Mutating a minibinder against 4-hydroxybenzoate synthetase

The target is a bacterial 4-hydroxybenzoate synthetase, shown here with the sequence: MIQSTLIERNEIIKVLPVNEILLEDNSLSLFQKTLLVTDGTVTDLLRLYTHKDITVKKITQEMALSGSKESKLCENETPILRREIFLGHENENYVYANSTFIFENMSQKCQDALIETDRPIGHLWKEEKIDTYRDIIEIRIELCDSLAPFFNVEQGTRFLARTYIISNNLKILGMITEKFPISYFNQ

The starting binder is: SKFRRFMRRYLPKLNTSGHRLFLKFLREVRAIVDDDDDDDDRRSRREEARSLLKQVLKESGDDDDADDDDAEEIIEEFLEFYRRRRRRR

Computed backbone of the complex, before any changes:
């Protein structure tokens, strides 16, 4: 469980349209924009940028039956996996991810790997040669004071966030929200 | 219902072993609905599903005392869930 200290603010500051990111001159770096709009594997992009082996660090993982929060993804009472991770190297965290996965739309091998390993899910789908479509739902600037200590940034630091749905052959595999401090990847 | 209470109370408490057992349970129940098995194979899958569910409850660490009627109710809820989805496909 990620804990907070003092007065914490976790709130959306601004929604960024994808066209604004793609077409307008703004203060975001090329790599920040790449992470926000990529249809590729975030883990691999982080490896390219940092030249470090990037691993999944599980924070929480729970099975549940879906409810109203997952109404965009599946019908009520569908078995799902919720998890939180950091993507990082050793003591450094680069990206936070909060995910919901729909087990029934995944292969048994992928289901088993999700439960039993710390492998990035994008690599699992790539091994199975599954064509994935990533539909970006929203890109945001947020205050994420609960996450700030884990990135060694000050309270009040703005985070860049995106939420997308991943599907294969019209079947939803999951929904992922990724976040990182706006001070990261500035160069 | 006993089904909702089970899902809300016990699923979040499962460790990795419990998650693995629950996935095996779901696969057995789904196979009862999806596979074109004879009656003996369906009965065998139902027996296995019941055994797996009892192991899941044991792994939750909360209560080892789930009776056969509770397990059967949970199995029937999942069977109905998968039957509804099969009809829509």
């Amino acid at each position: 469980m990620i804990q907070s200290t003092l007065i914490e603010r976790n709130e959306i500051i601004k929604v960024l349209p994808v066209n604004e990111i793609l077409l307008e001159d703004n203060s975001l770096s090329l790599f920040q924009k790449t992470l926000l709009v990529t249809d590729g594997t975030v883990t691999d992009l982080l490896r390219l940028y940092t030249h470090k082996d990037i691993t999944v660090k599980k924070i929480t993982q729970e099975m549940a039956l879906s409810g109203s929060k997952e109404s965009k993804l599946c019908e009520n009472e569908t078995p799902i996996l919720r998890r939180e991770i950091f993507l990082g190297h050793e003591n450094e965290n680069y990206v936070y991810a909060n995910s919901t996965f729909i087990f029934e739309n995944m292969s048994q091998k992928c289901q088993d790997a999700l439960i039993e390993t710390d492998r990035p899910i994008g690599h699992l789908w790539k091994e199975e040669k599954i064509d994935t479509y990533r539909d970006i739902i929203e890109i945001r600037i947020e205050l994420c004071d609960s996450l700030a200590p884990f990135f060694n940034v000050e309270q009040g630091t703005r985070f860049l966030a995106r939420t997308y749905i991943i599907s294969n052959n019209l079947k939803i595999l999951g929904m992922i929200t990724e976040k990182f401090p706006i001070s990261y990847f500035n160069q | 219902s006993k089904f909702r209470r089970f899902m809300r109370r016990y699923l979040p408490k499962l460790n990795t072993s419990g998650h693995r057992l629950f996935l095996k349970f779901l696969r057995e129940v789904r196979a009862i609905v999806d596979d074109d098995d004879d009656d003996d194979d369906r009965r065998s899958r139902r027996e296995e599903a019941r055994s797996l569910l009892k192991q899941v409850l044991k792994e939750s660490g909360d209560d080892d005392d789930a009776d056969d009627d509770d397990a059967e109710e949970i199995i029937e809820e999942f069977l109905e869930f998968y039957r509804r989805r099969r009809r829509r496909r």

All structures and effects described here come from computation, and none has been measured in an experiment.

1. Arg4, in the binder's first helix, lies against the target's Glu77. What does R4F do to the starting design? Predicted binding is much stronger, and this becomes the working design. Phe4 stays against Glu77 and also reaches the target's Leu65, while the binder's Pro12 comes into contact with target Glu62. The arginine had no salt bridge to lose, and a flat, nonpolar ring probably covers this stretch of strand better than a flexible, charged chain.

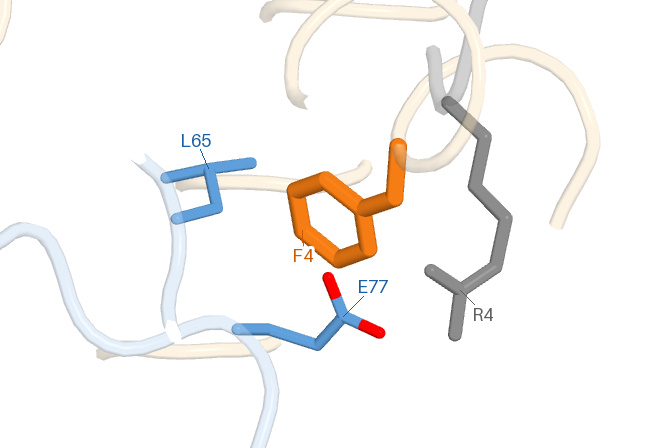
R4F beside target Leu65 and Glu77, with the old side chain in gray, the new one in orange and target residues in blue. Dashes in these pictures mark polar contacts in a single prediction; the text counts only contacts that most of the models share.

2. Arg27, in the binder's second helix, hydrogen-bonds to the backbone of target Gln108 and to Gln111, and forms a salt bridge with Asp112. Phe81, in the fourth helix, rests on target Glu75, Glu77 and Thr78. How does R27H/F81R compare with the working design? It ranks far lower and is discarded. The binder can no longer be placed reliably on the target. Histidine is shorter than arginine and mostly uncharged, so it probably cannot sustain the same polar bonds, and Arg81 gives up a broad ring. Either mutation could be responsible.

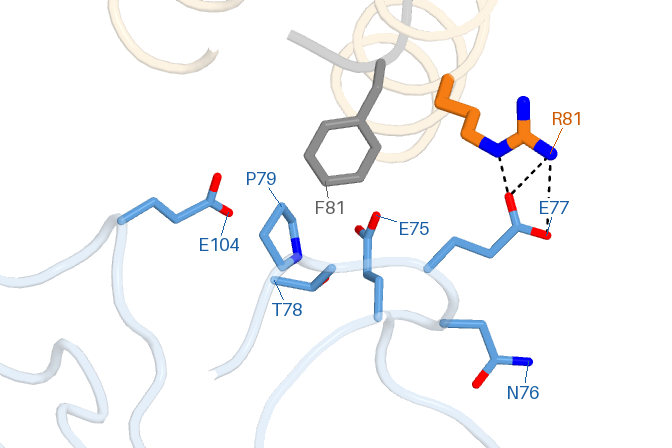
F81R with target Glu75, Asn76, Glu77, Thr78, Pro79 and Glu104.

3. The binder's Leu11 touches target Ala64 and Leu65, its Phe22 touches Met63, and its Arg30 hydrogen-bonds to the backbone of Glu104. What follows from L11V/F22V/R30H? The design is predicted to bind much worse, so the working design stands. No dependable binding arrangement emerges. The valines may be too short to cover the target's strand from Met63 to Leu65, and valine also suits helices poorly, but their effects cannot be separated from that of His30.

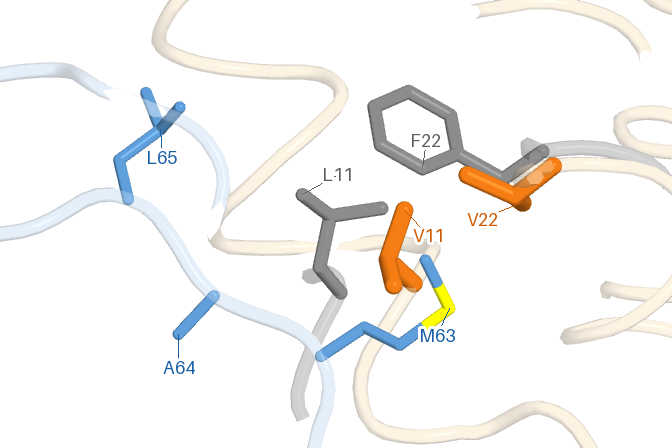
L11V and F22V near target Met63, Ala64 and Leu65.

4. Tyr82, in the binder's fourth helix, only grazes target Pro79 and Glu104. How does Y82K fare? This single mutation ranks far lower and is not kept. The model leaves the binder's position uncertain, even though a lysine might seem a natural partner for Glu104. Such faint contacts do not explain so large a drop. The ring may support the binder's own helices or the neighboring side chains that face the target.

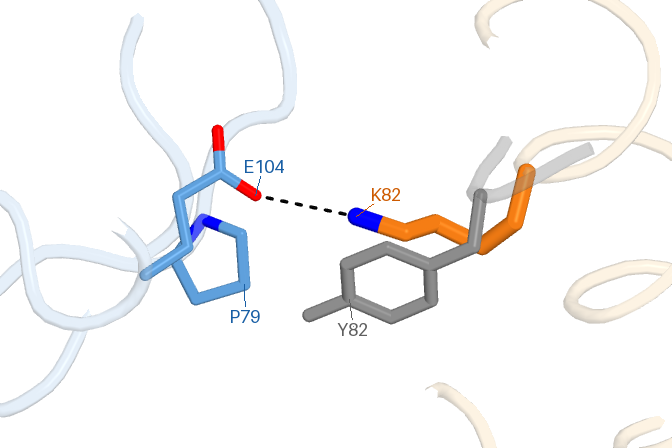
Y82K next to target Pro79 and Glu104.

5. Lys2, at the start of the binder's first helix, has no lasting contact with the target, while Phe22 in the second helix sits against target Met63. What is the effect of K2R/F22W? Predicted binding is stronger, and both mutations enter the working design. Arg2 remains out of contact, and Trp22 stays on Met63. The binder's Arg8 gains hydrogen bonds to the backbone of target Leu65 and Ser66, and Leu11 reaches Met63. Meanwhile Phe4 loses Leu65, and His19 loses its contact with Glu62 and its bond to the Met63 backbone. The larger ring may reseat the binder along this strand, although neither mutation is tested alone.

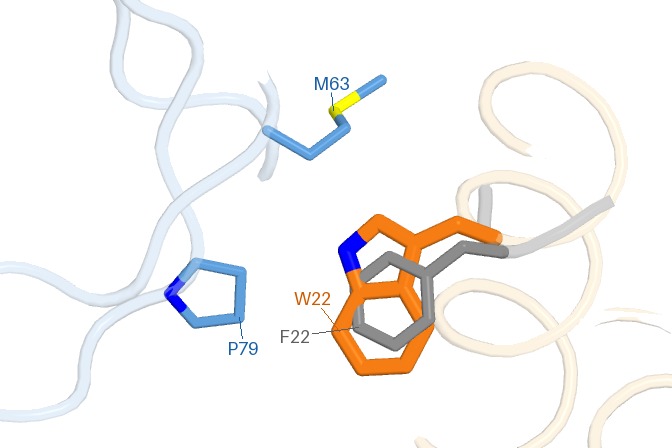
F22W with target Met63 and Pro79.

6. The binder's Pro12 meets target Glu62, Leu14 in the following loop brushes Met63, and Arg20 forms a salt bridge with Glu116. Where does P12M/L14R/R20Q rank? It ranks far below the working design and is set aside. The prediction yields no trustworthy complex. Glutamine cannot supply the charge for the salt bridge, and replacing the proline and leucine may reshape the turn between the first two helices. Any of these could contribute.

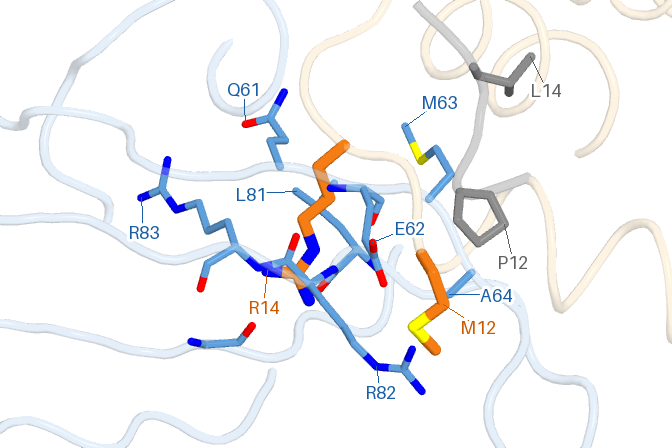
P12M and L14R, laid onto the earlier design's pose, with target residues including Gln61, Glu62, Met63 and Ala64.

7. In the binder's second helix, Thr16 makes no regular target contact, and His19 lies against target Gln61, Met63 and Ile115. Ser60 is in a binder loop and does not engage the target. What happens with T16Q/H19Q/S60A? The rank is essentially unchanged, and the working design stays as it is. Gln16 hydrogen-bonds to the backbone of Ile115. Gln19 bonds to both the backbone and side chain of Gln61 while still touching Met63 and Ile115. Ala60 touches nothing on the target, and Phe4 regains Leu65. New hydrogen bonds need not bring a net gain, perhaps because they replace bonds to water.

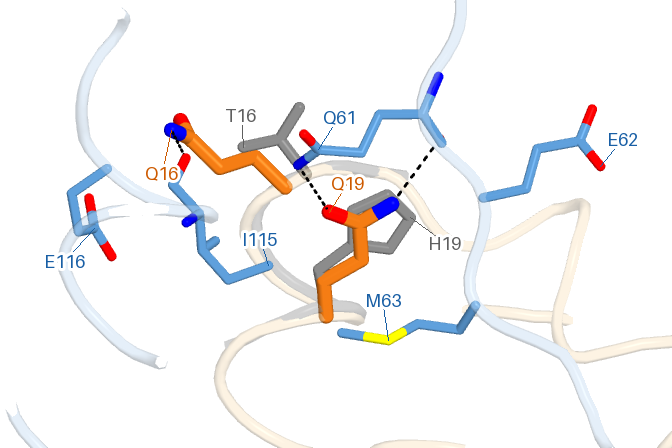
H19Q and T16Q with target Gln61, Glu62, Met63, Ile115 and Glu116.

8. The binder's Phe4 contacts target Glu77, Leu26 contacts Pro79, and Arg30 now only skims Glu104. How does F4K/L26V/R30K perform? Predicted binding is much weaker, and the mutations are dropped. The binder has no well-defined placement. Lys4 restores a flexible positive side chain where phenylalanine outranked arginine in design 1, and Val26 may fall short of Pro79. Both are plausible causes, though Lys30 cannot be cleared.

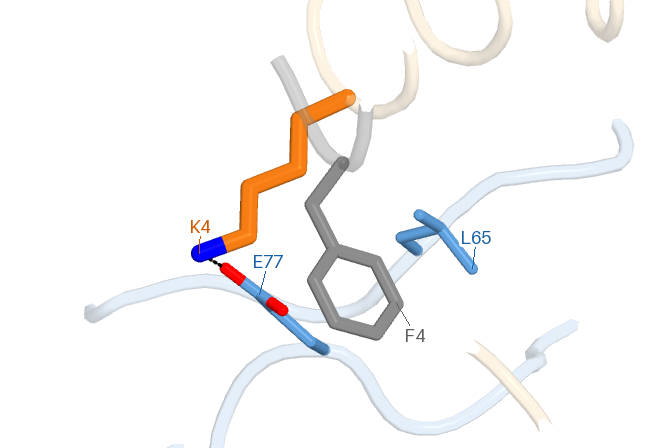
F4K beside target Leu65 and Glu77.

9. Asp35 and Ala66 lie in binder loops without persistent target contacts. Arg85, in the fourth helix, lies along target Glu75 and forms a salt bridge with Glu104. What does D35N/A66I/R85K do? It is predicted to bind worse and is not carried forward. Neither loop position gains a contact. Lys85 keeps the bridge and rests against Glu104, but leaves Glu75. Elsewhere, the binder's Arg30 bonds to the Glu104 backbone and Phe81 reaches Pro79, while Leu23 loses Ile115. The lost contacts may matter, but so may indirect effects of the loop mutations.

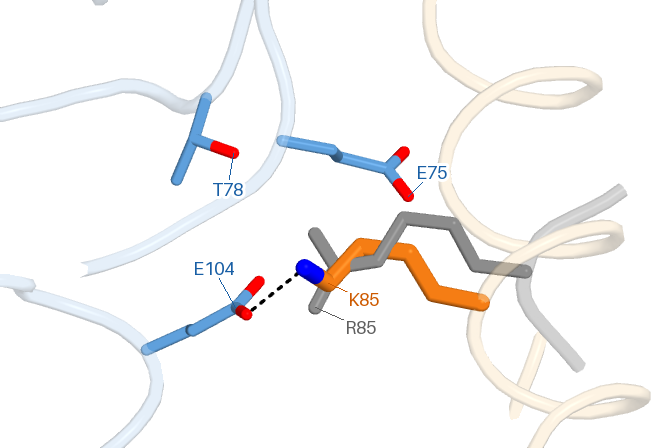
R85K with target Glu75, Thr78 and Glu104.

10. The binder's Thr16 is still without a target partner, and His19 still meets Gln61, Met63 and Ile115. One helical turn further on, Leu23 touches target Phe103, Gln111 and Ile115. How does T16Q/H19Q/L23A compare? It ranks higher and becomes the working design. Gln16 bonds to the Ile115 backbone, Gln19 bonds to the Gln61 backbone while touching Met63 and Ile115, and Ala23 retains only Phe103. The binder's Leu26 now also reaches Phe103, Tyr82 hydrogen-bonds to Glu104, and Arg85 adds a salt bridge with Glu75. Design 7 has the same glutamines, with S60A in place of L23A, and makes no headway. That points to Ala23, at least alongside the glutamines: a smaller side chain may let the surrounding residues settle closer to the target.

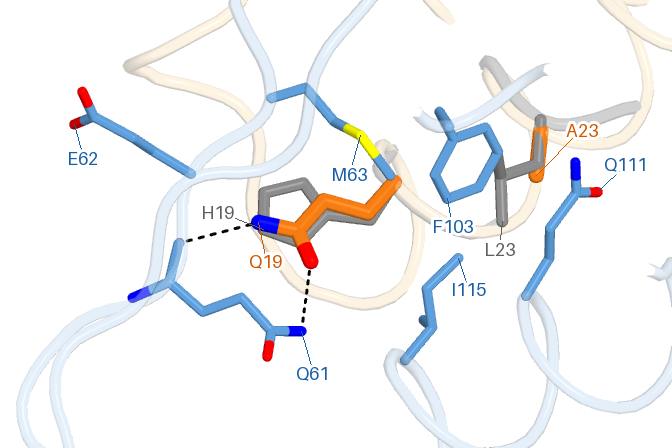
H19Q and L23A with target Gln61, Glu62, Met63, Phe103, Gln111 and Ile115.

11. The binder's Pro12 touches target Glu62, and its Phe81 lies across Glu75, Glu77 and Thr78. What comes of P12K/F81Y? Predicted binding is weaker, leaving the working design in place. Lys12 makes only glancing contact with Glu62 and Met63. Tyr81 hydrogen-bonds to Thr78 and touches Thr78 and Pro79, but leaves both glutamates. The binder's Phe4 and Gln16 gain contact with Leu65 and Ile115, respectively, yet Tyr82 loses its bond to Glu104, and Arg20 and Arg85 sit less snugly against Glu116 and Glu75. The added hydroxyl may shift the fourth helix, or the binder may miss the rigid proline.

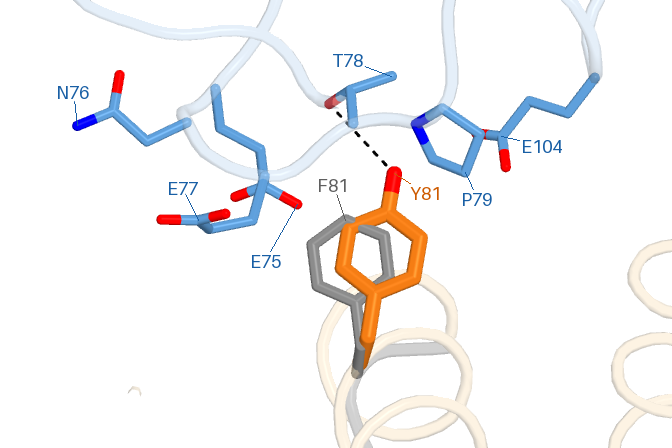
F81Y with target Glu75, Asn76, Glu77, Thr78, Pro79 and Glu104.

12. Lys54, in the binder's third helix, has no consistent contact with the target. What is the result of K54R? The design ranks about level with the working design and is not adopted. Arg54 does not engage the target either, and exchanging one positive side chain for another away from the interface probably alters little.

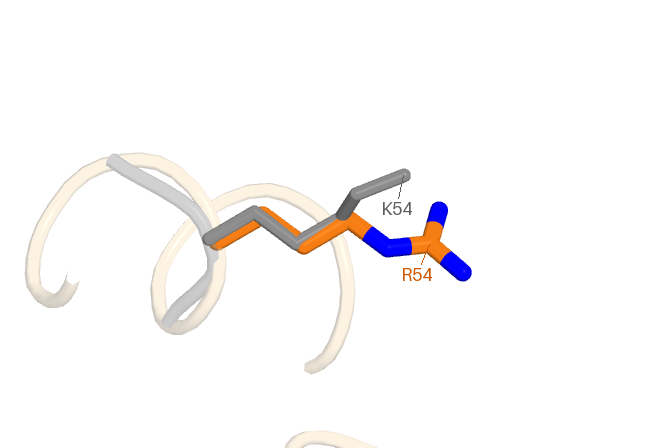
K54R, with no target residue near enough to be drawn.

13. The binder's Gln19 bonds to the backbone of target Gln61 and touches Met63 and Ile115. Arg20 forms a salt bridge with Glu116, and Tyr82 rests on Pro79 and bonds to Glu104. How does Q19N/R20E/Y82K fare? It is predicted to bind far worse and is rejected. No credible docking is found. Asn19 has less reach, and Glu20 would face a like charge in Glu116. However, Y82K alone causes a similar collapse in design 4, so this result says little about the other two mutations.

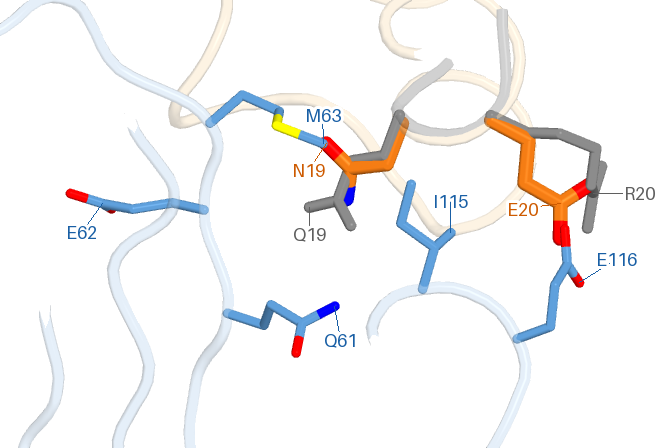
Q19N and R20E, laid onto the earlier design's pose, with target Gln61, Glu62, Met63, Ile115 and Glu116.

14. The binder's Arg30 makes marginal contact with target Glu104, while Arg85 lies along Glu75 and forms salt bridges with both Glu75 and Glu104. What does R30Q/R85K do? Predicted binding stays about the same, and the working design is retained. Gln30 is just as peripheral, and Lys85 holds on to Glu104 while letting go of Glu75. A positive charge paired with Glu104 seems sufficient here. This also cautions against blaming R85K alone for design 9, although the surrounding sequence differs.

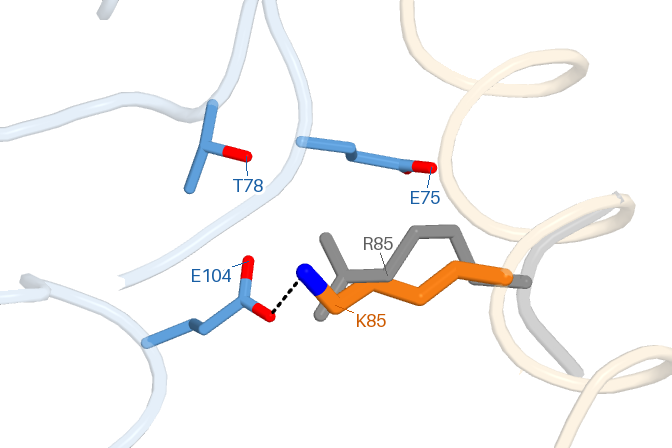
R85K near target Glu75, Thr78 and Glu104.

15. The binder's Phe4 lies against target Glu77. Arg8 touches Leu65, bonds to the backbone of Leu65 and Ser66, and forms a salt bridge with Glu77. Arg88, near the binder's end, pairs with Glu75. Where does F4H/R8F/R88I rank? It ranks lower and is not kept. None of the new side chains holds a contact with the target. The binder's Met7, Gln16 and Phe81 pick up Leu65, Ile115 and Pro79, respectively, but Leu11 loses Leu65 and Tyr82 loses its bond to Glu104. Nonpolar side chains cannot replace the arginines' polar bonds, which probably contributes, as may the loss of the Phe4 ring.

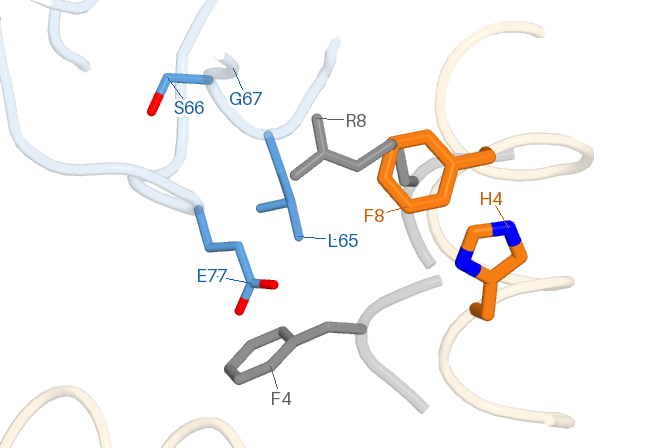
R8F and F4H with target Leu65, Ser66, Gly67 and Glu77.

The best design overall is design 10, which carries K2R/R4F/T16Q/H19Q/F22W/L23A. It ranks far higher than the starting binder, and its interface is predicted with confidence. Its sequence is: SRFFRFMRRYLPKLNQSGQRLWAKFLREVRAIVDDDDDDDDRRSRREEARSLLKQVLKESGDDDDADDDDAEEIIEEFLEFYRRRRRRR

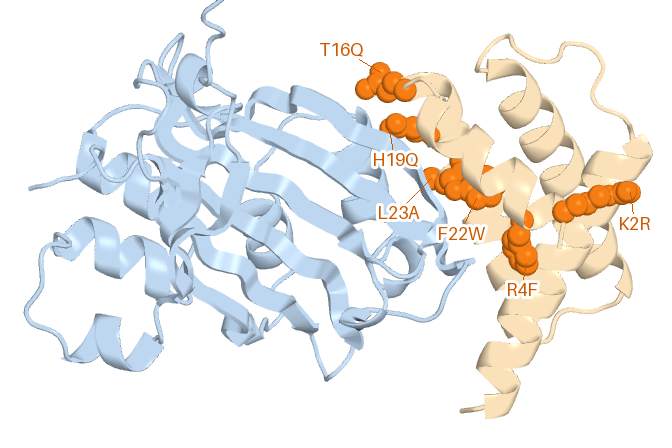
The whole final complex, with the target in pale blue, the binder in pale orange and the side chains that differ from the start as orange spheres.

For this target, the predictions favor nonpolar cover over the strand residues Met63 to Leu65 and Glu77 to Pro79. The clearest single gain comes from phenylalanine at binder position 4. Leu11, Pro12, Trp22, Leu26, Phe78 and Phe81 supply the rest of that cover, and Tyr82 appears important even when its contacts look faint. Facing target Phe103, the predictions favor a small alanine at position 23, together with glutamines at 16 and 19 that bond to the target's backbone.

The target's acidic residues are met by positive binder side chains: Arg8 with Glu77, Arg20 with Glu116, Arg27 with Asp112, Arg85 with Glu104 and Glu75, and Arg88 with Glu75. Lysine at 85 with glutamine at 30 is tolerated, as is arginine at 54. The predictions argue most directly against lysine at 82. They also disfavor designs that put charged residues at 4 or 81, shrink 11, 22 or 26 to valine, replace Pro12, or remove the arginines at 8, 20, 27 or 88, though most of that evidence comes from combined mutations.